# A minibinder against a methionine-rich face of a DUF4142 protein

A methionine on a helical face, with acidic and basic side chains nearby, marked the binding site on the target, a DUF4142 domain-containing protein from Hyphomicrobiales. All structures and effects on binding described here were inferred by computation, not observed.

Target sequence: MKFSNLSVVAFSVALTVQPLMAQEMKPKPAGDAAPMMAMDKPTFVKTVTSANEFEIRSSELAKQNADQAGIKSAADMIIADHRKAGDKLKATLEAKDSAPAEPVKLAPKHQKMLDQLQAARGKDFDMLYLDIQAQAHMEAVGLFRTYAGSGDDQSLVGFAKETLPSLETHLGHVKMLIAEQP

Starting minibinder, 67 residues: QFKGGYISPDELLEAYKDFRDQGLPDEEFYDFLVEYFPDATEEQIDFAARLWEENKELFEWLYRRSQ

Predicted structure:
């Protein structure tokens, strides 16, 4: 449902007389662990497993194919940290009598992005990688904040809280690299 | 679509692209989100708005790259 659809004549007459003017941007500050939205363990584990493997595989491609040394350096850090995060997730699941993380099957979204990166070279690779890493790390920060604030498995809440600083550091590096682009 | 938790960065990016195409000032984005996601709770909108506020330069980069 978009503006035009919600502007059904009877209701839109009342609302369209009031323009979409600047109103104070008033996000209620989410506290650091504020429960924004509940998320369950299966959804969190499935999502993190695919995203983490994607970060490793896409950054391995960046090591091989990126032109910019700064991008290769960020890729090294991302690989190391996401391997550590993957090992920690696996250990957390095994310690809770959960089934071990199994061979990773990338979600279709992640496989599509990986295929696009595999086909890109040079400057096109660098820009696509930065686009992807910006989106992926914003998603990861959002996901981990959500689970850390309202997750249903306390060991995985701990994992999310422990891992979140690394994800925020990665996002900061991506911002720096993007600011350096012409 | 945000059922089952939160407004995803993908959905937020699409909202941002539409917002940016209208040329509205940043101060209008929160109210834009409320109208763009009429089924969202206040907590879902606040989360999305905070993500945008913290990452404005990334949203602008992604918008420009999509043009």

The binder's third helix lay across that methionine, target Met138. Each variant was made by mutating the working design, the best binder up to that point, and was compared with it.

## The third helix and its surroundings

The first variant changed glycine 5 to phenylalanine, proline 38 to methionine and asparagine 55 to glutamate. The loop glycine grazed target Met37, the proline had no steady partner, and the asparagine touched target Met138 and hydrogen-bonded to Lys175. The variant came out behind in the prediction. Glutamate formed a salt bridge with target Lys175, but the binder shifted and its Glu54 and Glu57 lost that lysine, which may have outweighed the gain.

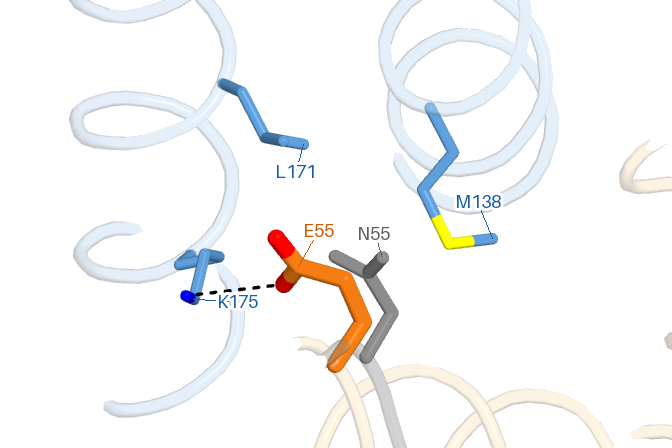
Asparagine 55 (gray) to glutamate (orange), with target Met138, Leu171 and Lys175 in blue. Only one of the repeated predictions is pictured each time, with dashes for its possible hydrogen bonds; the discussion ignores those that don't recur across predictions.

Next came glutamate 54 to glutamine, glutamate 57 to aspartate and leucine 62 to proline. Both glutamates contacted target Lys175, the first also pairing with Arg145, while the leucine rested on target Asp131 and Gln135. The predicted effect was strongly negative. No reliable complex emerged, possibly because proline distorted the helix or a salt bridge was removed.

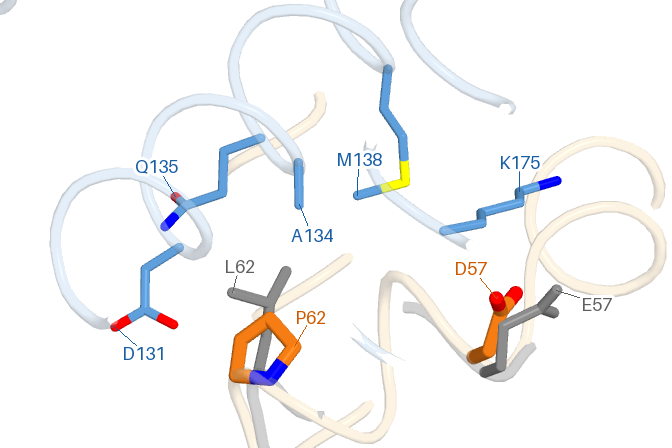
Leucine 62 to proline and glutamate 57 to aspartate, overlaid on the earlier pose with target Asp131, Gln135 and Lys175.

Glutamate 53 to isoleucine, tryptophan 61 to valine and arginine 65 to threonine were tried together. The glutamate brushed target Met25; the other two covered target Met127 and made polar bonds to Asp131, with tryptophan also reaching Ile178 and Gln181. The modelled interface deteriorated sharply. Isoleucine settled against target Met25, but valine kept only Ile178 and threonine held nothing, suggesting that both were too short for this patch.

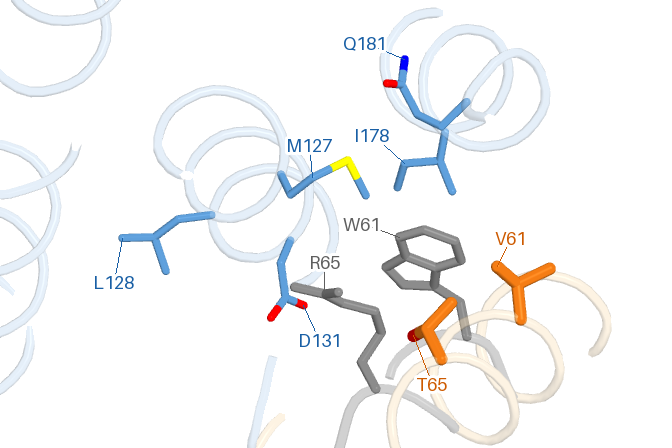
Tryptophan 61 to valine and arginine 65 to threonine, beside target Met127, Asp131 and Ile178.

Another variant combined glycine 5 to tryptophan, glutamate 42 to tryptophan and asparagine 55 to leucine. The first two positions had skimmed target Met37 and Lys28, respectively, and the third had bonded to Lys175. These mutations were expected to reduce affinity greatly. The binder could not be placed confidently. Leucine's side chain cannot hydrogen-bond, although either bulky tryptophan might also have interfered.

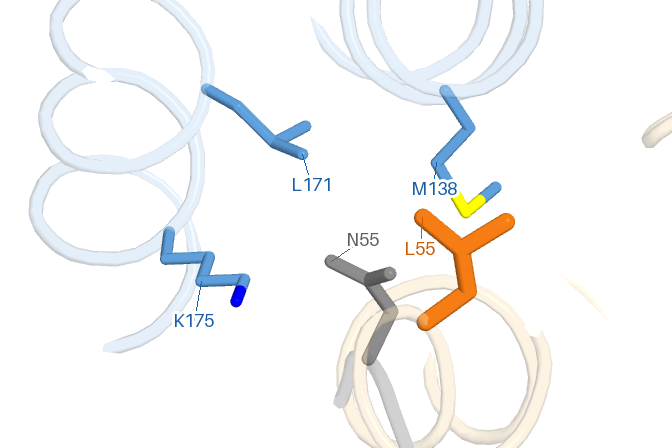
Asparagine 55 to leucine, overlaid on the earlier pose with target Met138, Leu171 and Lys175.

Leucine 24 to isoleucine and aspartate 31 to phenylalanine, both outside the interface, accompanied leucine 58 to glycine. That leucine sat among target Ala134, Met138, Leu171 and Lys175. This variant fell far behind in the prediction and had no dependable pose. Glycine probably left the hydrophobic patch unfilled and loosened the helix, though it was not tested alone.

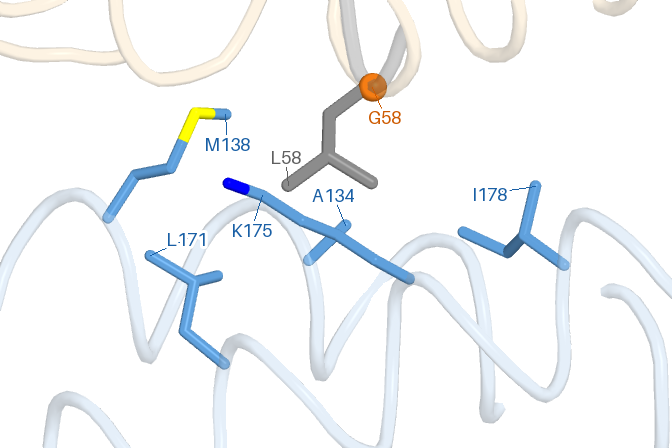
Leucine 58 to glycine, overlaid on the earlier pose with target Ala134, Met138 and Leu171.

Tyrosine 30 to glutamate, glutamate 54 to valine and asparagine 55 to glutamine replaced partners of target Met25, Arg145 and Lys175, respectively. The combination was predicted to impair binding severely. Its placement was uncertain, but disruption of the adjacent polar contacts was a plausible cause.

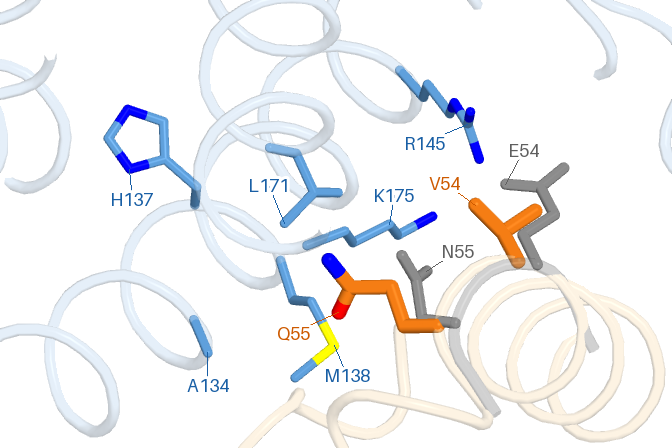
Glutamate 54 to valine and asparagine 55 to glutamine, overlaid on the earlier pose with target Met138, Arg145 and Lys175.

## The second helix and the charged rim

Phenylalanine 29 to tyrosine and tyrosine 30 to methionine altered second-helix residues lying against target Met25, while glutamine 44 to glycine altered one without a steady partner. The modelled interface deteriorated. None of the new residues held the target, and the binder moved, gaining contacts with target Leu143, Gln135 and Lys175. These perhaps failed to offset lost packing or a more flexible third helix.

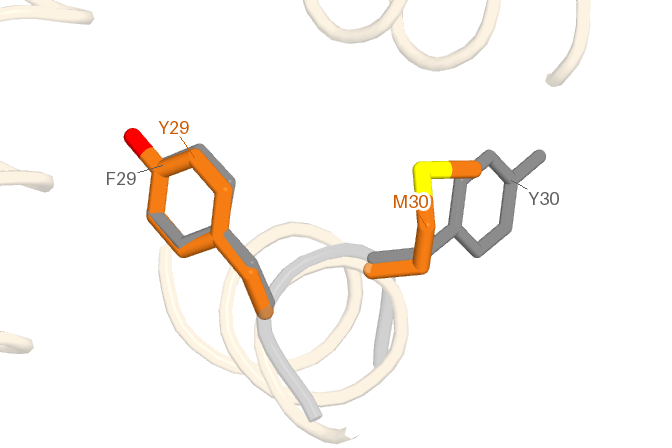
Tyrosine 30 to methionine and phenylalanine 29 to tyrosine, with the old binder overlaid on the new pose.

Glycine 4 to alanine, aspartate 10 to glutamine and arginine 65 to alanine followed. The glycine grazed target Ala38, and the charged residues paired with target Lys109 and Asp131, respectively. A large reduction in affinity was expected. The replacements made at most glancing contacts, so the missing salt bridges were a likely cause.

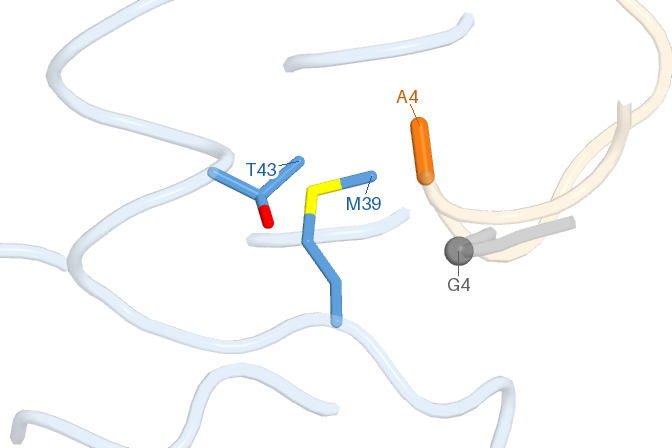
Glycine 4 to alanine in the new pose, with target Met39 and Thr43.

Glutamate 28 to aspartate and glutamate 35 to leucine, at second-helix positions without steady contacts, joined glutamate 54 to arginine, opposite target Arg145. The prediction put this variant far behind. No trustworthy pose was found; repulsion between the arginines may have contributed.

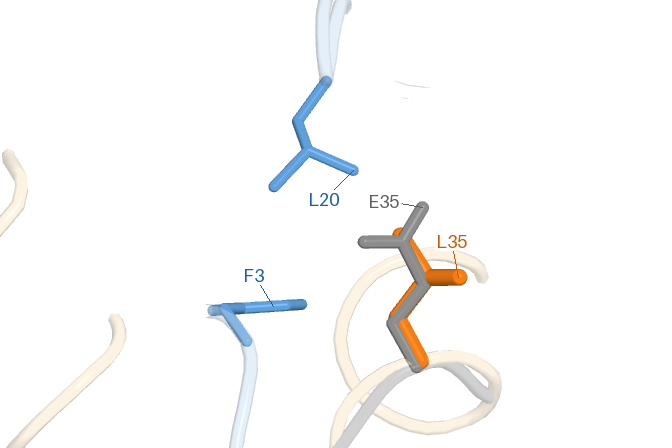
Glutamate 35 to leucine, overlaid on the earlier pose with target Phe3 and Leu20.

The next mutations were glycine 4 to asparagine, tyrosine 30 to arginine and tryptophan 61 to arginine. The old residues met target Ala38, Met25 and the patch around Asp131, respectively. The predicted effect was about neutral, and the working design was retained. Binder Arg30 lost its contact, while Arg61 formed a salt bridge with target Asp131 and leaned on Ile178, possibly compensating for reduced packing.

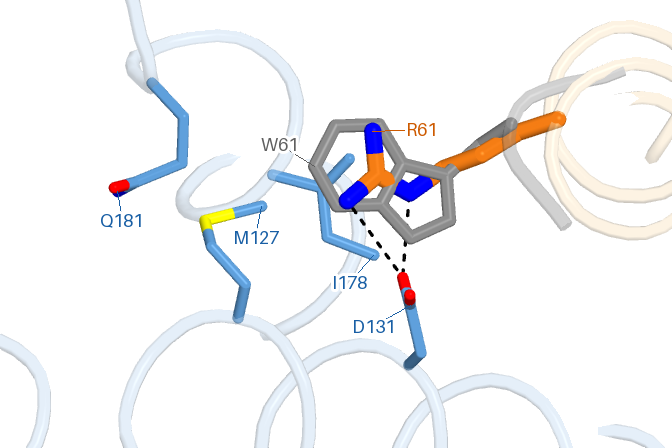
Tryptophan 61 to arginine, with target Met127, Asp131, Ile178 and Gln181.

Tyrosine 36 to glutamine and proline 38 to serine were combined with glutamate 57 to arginine. Only the glutamate had a steady partner, target Lys175. The set was predicted to impair binding. Arginine merely brushed target Ala179, and binder Leu58 slipped off target Leu171, so a positive charge near the lysine may have displaced the helix.

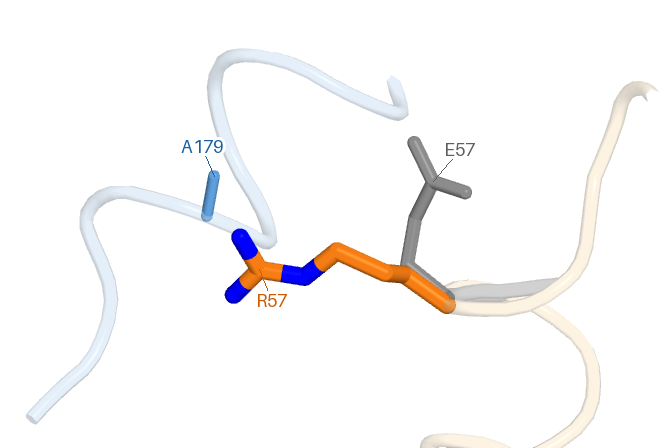
Glutamate 57 to arginine in the new pose, with target Ala179.

## The N-terminal loop, first helix and other flanking positions

Isoleucine 7 to methionine changed a loop residue without steady contacts, while phenylalanine 29 to leucine and glutamate 53 to proline changed a firm and a faint contact with target Met25. The modelled interface deteriorated markedly. Only the new methionine reached the target, grazing Met36, and binder Asn55 stopped packing against target Lys175. Proline may have bent the helix just before important contacts.

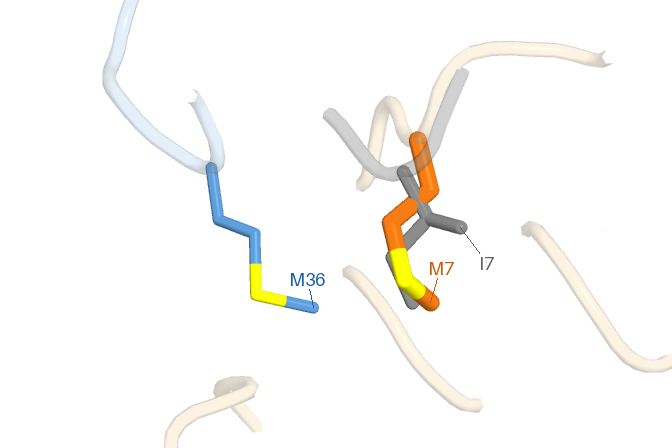
Isoleucine 7 to methionine in the new pose, with target Met36.

Proline 9 to isoleucine, glutamate 11 to aspartate and glutamate 57 to proline came next. The original proline, in the first helix, lay on target Met138 and Glu139; position 11 had no steady partner, and position 57 touched target Lys175. The variant came out far ahead in the prediction and became the working design.

Isoleucine kept the packing and added a backbone hydrogen bond to target Glu139, plausibly through the amide hydrogen that proline lacks. Aspartate touched target Ala33 and bonded to the backbone of Ala34, while the new proline made no steady contact. In the shifted pose, binder Leu13 met target Gln135 and binder Glu14 paired with target Lys28. A better-seated first helix was the likely explanation, although no single mutation could be credited.

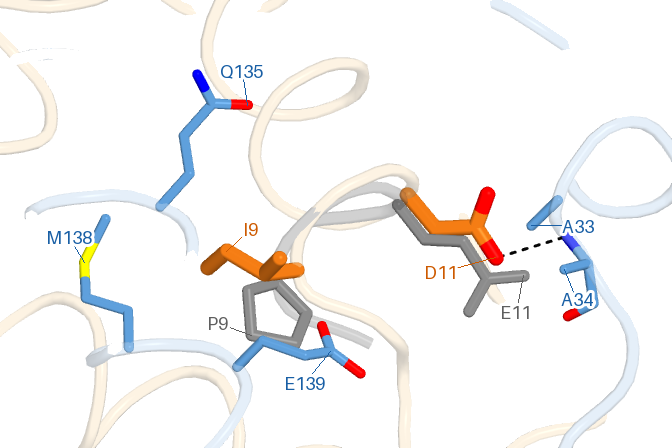
Proline 9 to isoleucine and glutamate 11 to aspartate in the new pose, with target Ala33, Ala34, Met138 and Glu139.

That design then received tyrosine 6 to phenylalanine, phenylalanine 37 to isoleucine and phenylalanine 59 to isoleucine. The tyrosine now hydrogen-bonded to target Glu139 and covered Gly142, Leu143 and Thr146. Position 37 skimmed target Ala30 and Ala33, and position 59 touched target Met138. The predicted effect was negative. Positions 6 and 59 kept their packing, but the hydroxyl's bond disappeared, a possible cause alongside the loss of two aromatic rings.

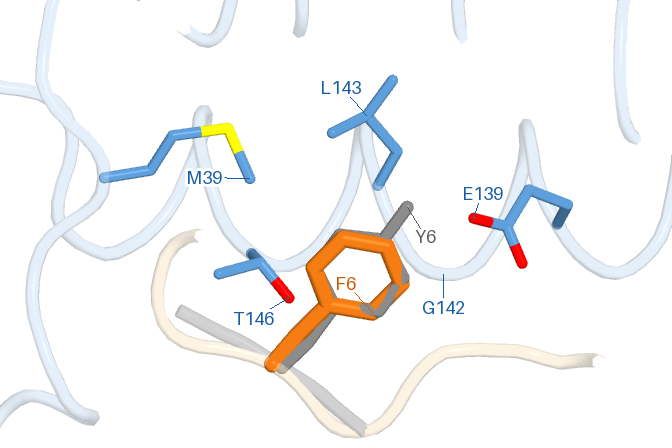
Tyrosine 6 to phenylalanine in the new pose, with target Glu139, Gly142, Leu143 and Thr146.

Phenylalanine 19 to leucine and aspartate 21 to asparagine, at first-helix positions off the interface, accompanied arginine 50 to lysine, near target Arg145. The variant was expected to enhance affinity and was carried forward as the working design. None of the new residues touched the target steadily, and binder Glu14 lost its salt bridge with target Lys28. Relief of repulsion between the arginines may have helped, since no added contact explained the gain.

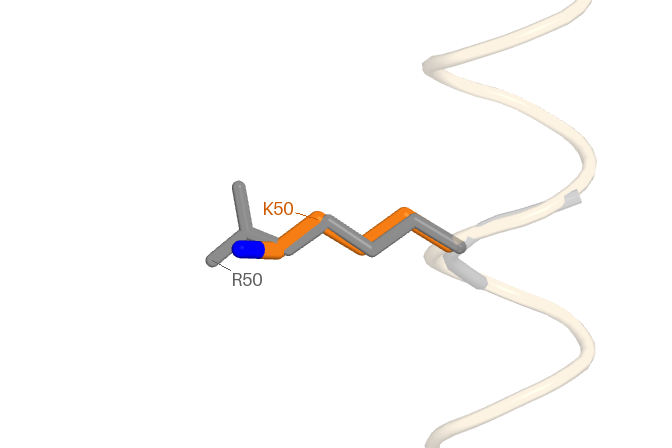
Arginine 50 to lysine, with the old binder overlaid on the new pose.

Tyrosine 6 to alanine, tyrosine 36 to phenylalanine and tryptophan 61 to arginine were then introduced. Positions 6 and 61 covered the patches around target Glu139 and Asp131, whereas position 36 had no steady partner. This variant came out behind in the prediction. Alanine retained only target Thr146, and arginine again paired with target Asp131. Because that arginine had appeared in a neutral variant, losing binder Tyr6 seemed the likelier cause.

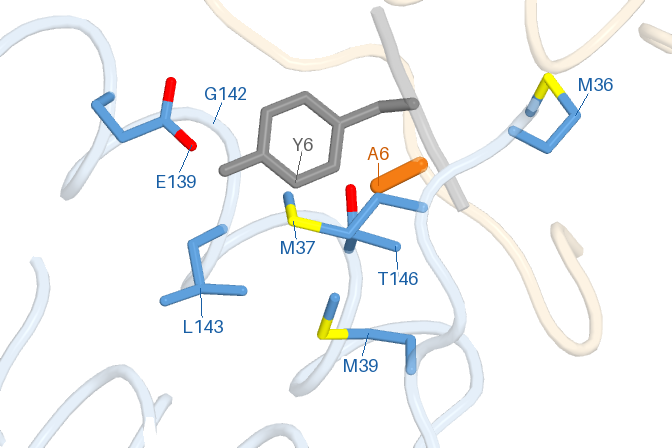
Tyrosine 6 to alanine, with target Met39, Glu139, Gly142, Leu143 and Thr146.

## The whole interface

The best design carried proline 9 to isoleucine, glutamate 11 to aspartate, phenylalanine 19 to leucine, aspartate 21 to asparagine, arginine 50 to lysine and glutamate 57 to proline. It finished far ahead of the start in the prediction, with a confidently modelled interface.

Final sequence: QFKGGYISIDDLLEAYKDLRNQGLPDEEFYDFLVEYFPDATEEQIDFAAKLWEENKPLFEWLYRRSQ

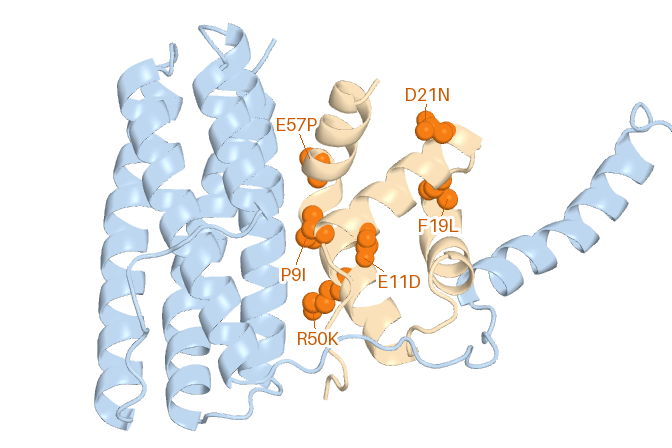
The final complex, with the target pale blue, the binder pale orange and mutated side chains as orange spheres.

The predictions favored hydrophobic side chains around target Met138, supplied by binder Ile9, Leu58 and Phe59, with binder Leu13 and Leu62 against target Gln135. Target Glu139 was best served by a tyrosine at binder position 6 and a backbone donor at position 9, while binder Gly4 and Gly5 bonded to the backbone of target Met37. Along the rim, the models favored binder Glu54 opposite target Arg145, binder Asn55 at target Lys175, and long hydrogen-bond donors such as binder Trp61 and Arg65 at target Asp131.

Although mutations were only tested in groups, the predictions argued against small side chains at binder positions 6, 58, 61 and 65, replacement of Glu54 or Asn55, and arginine close to target Arg145 or Lys175. Proline was compatible with position 57, but variants carrying it at 53 or 62 were strongly disfavored.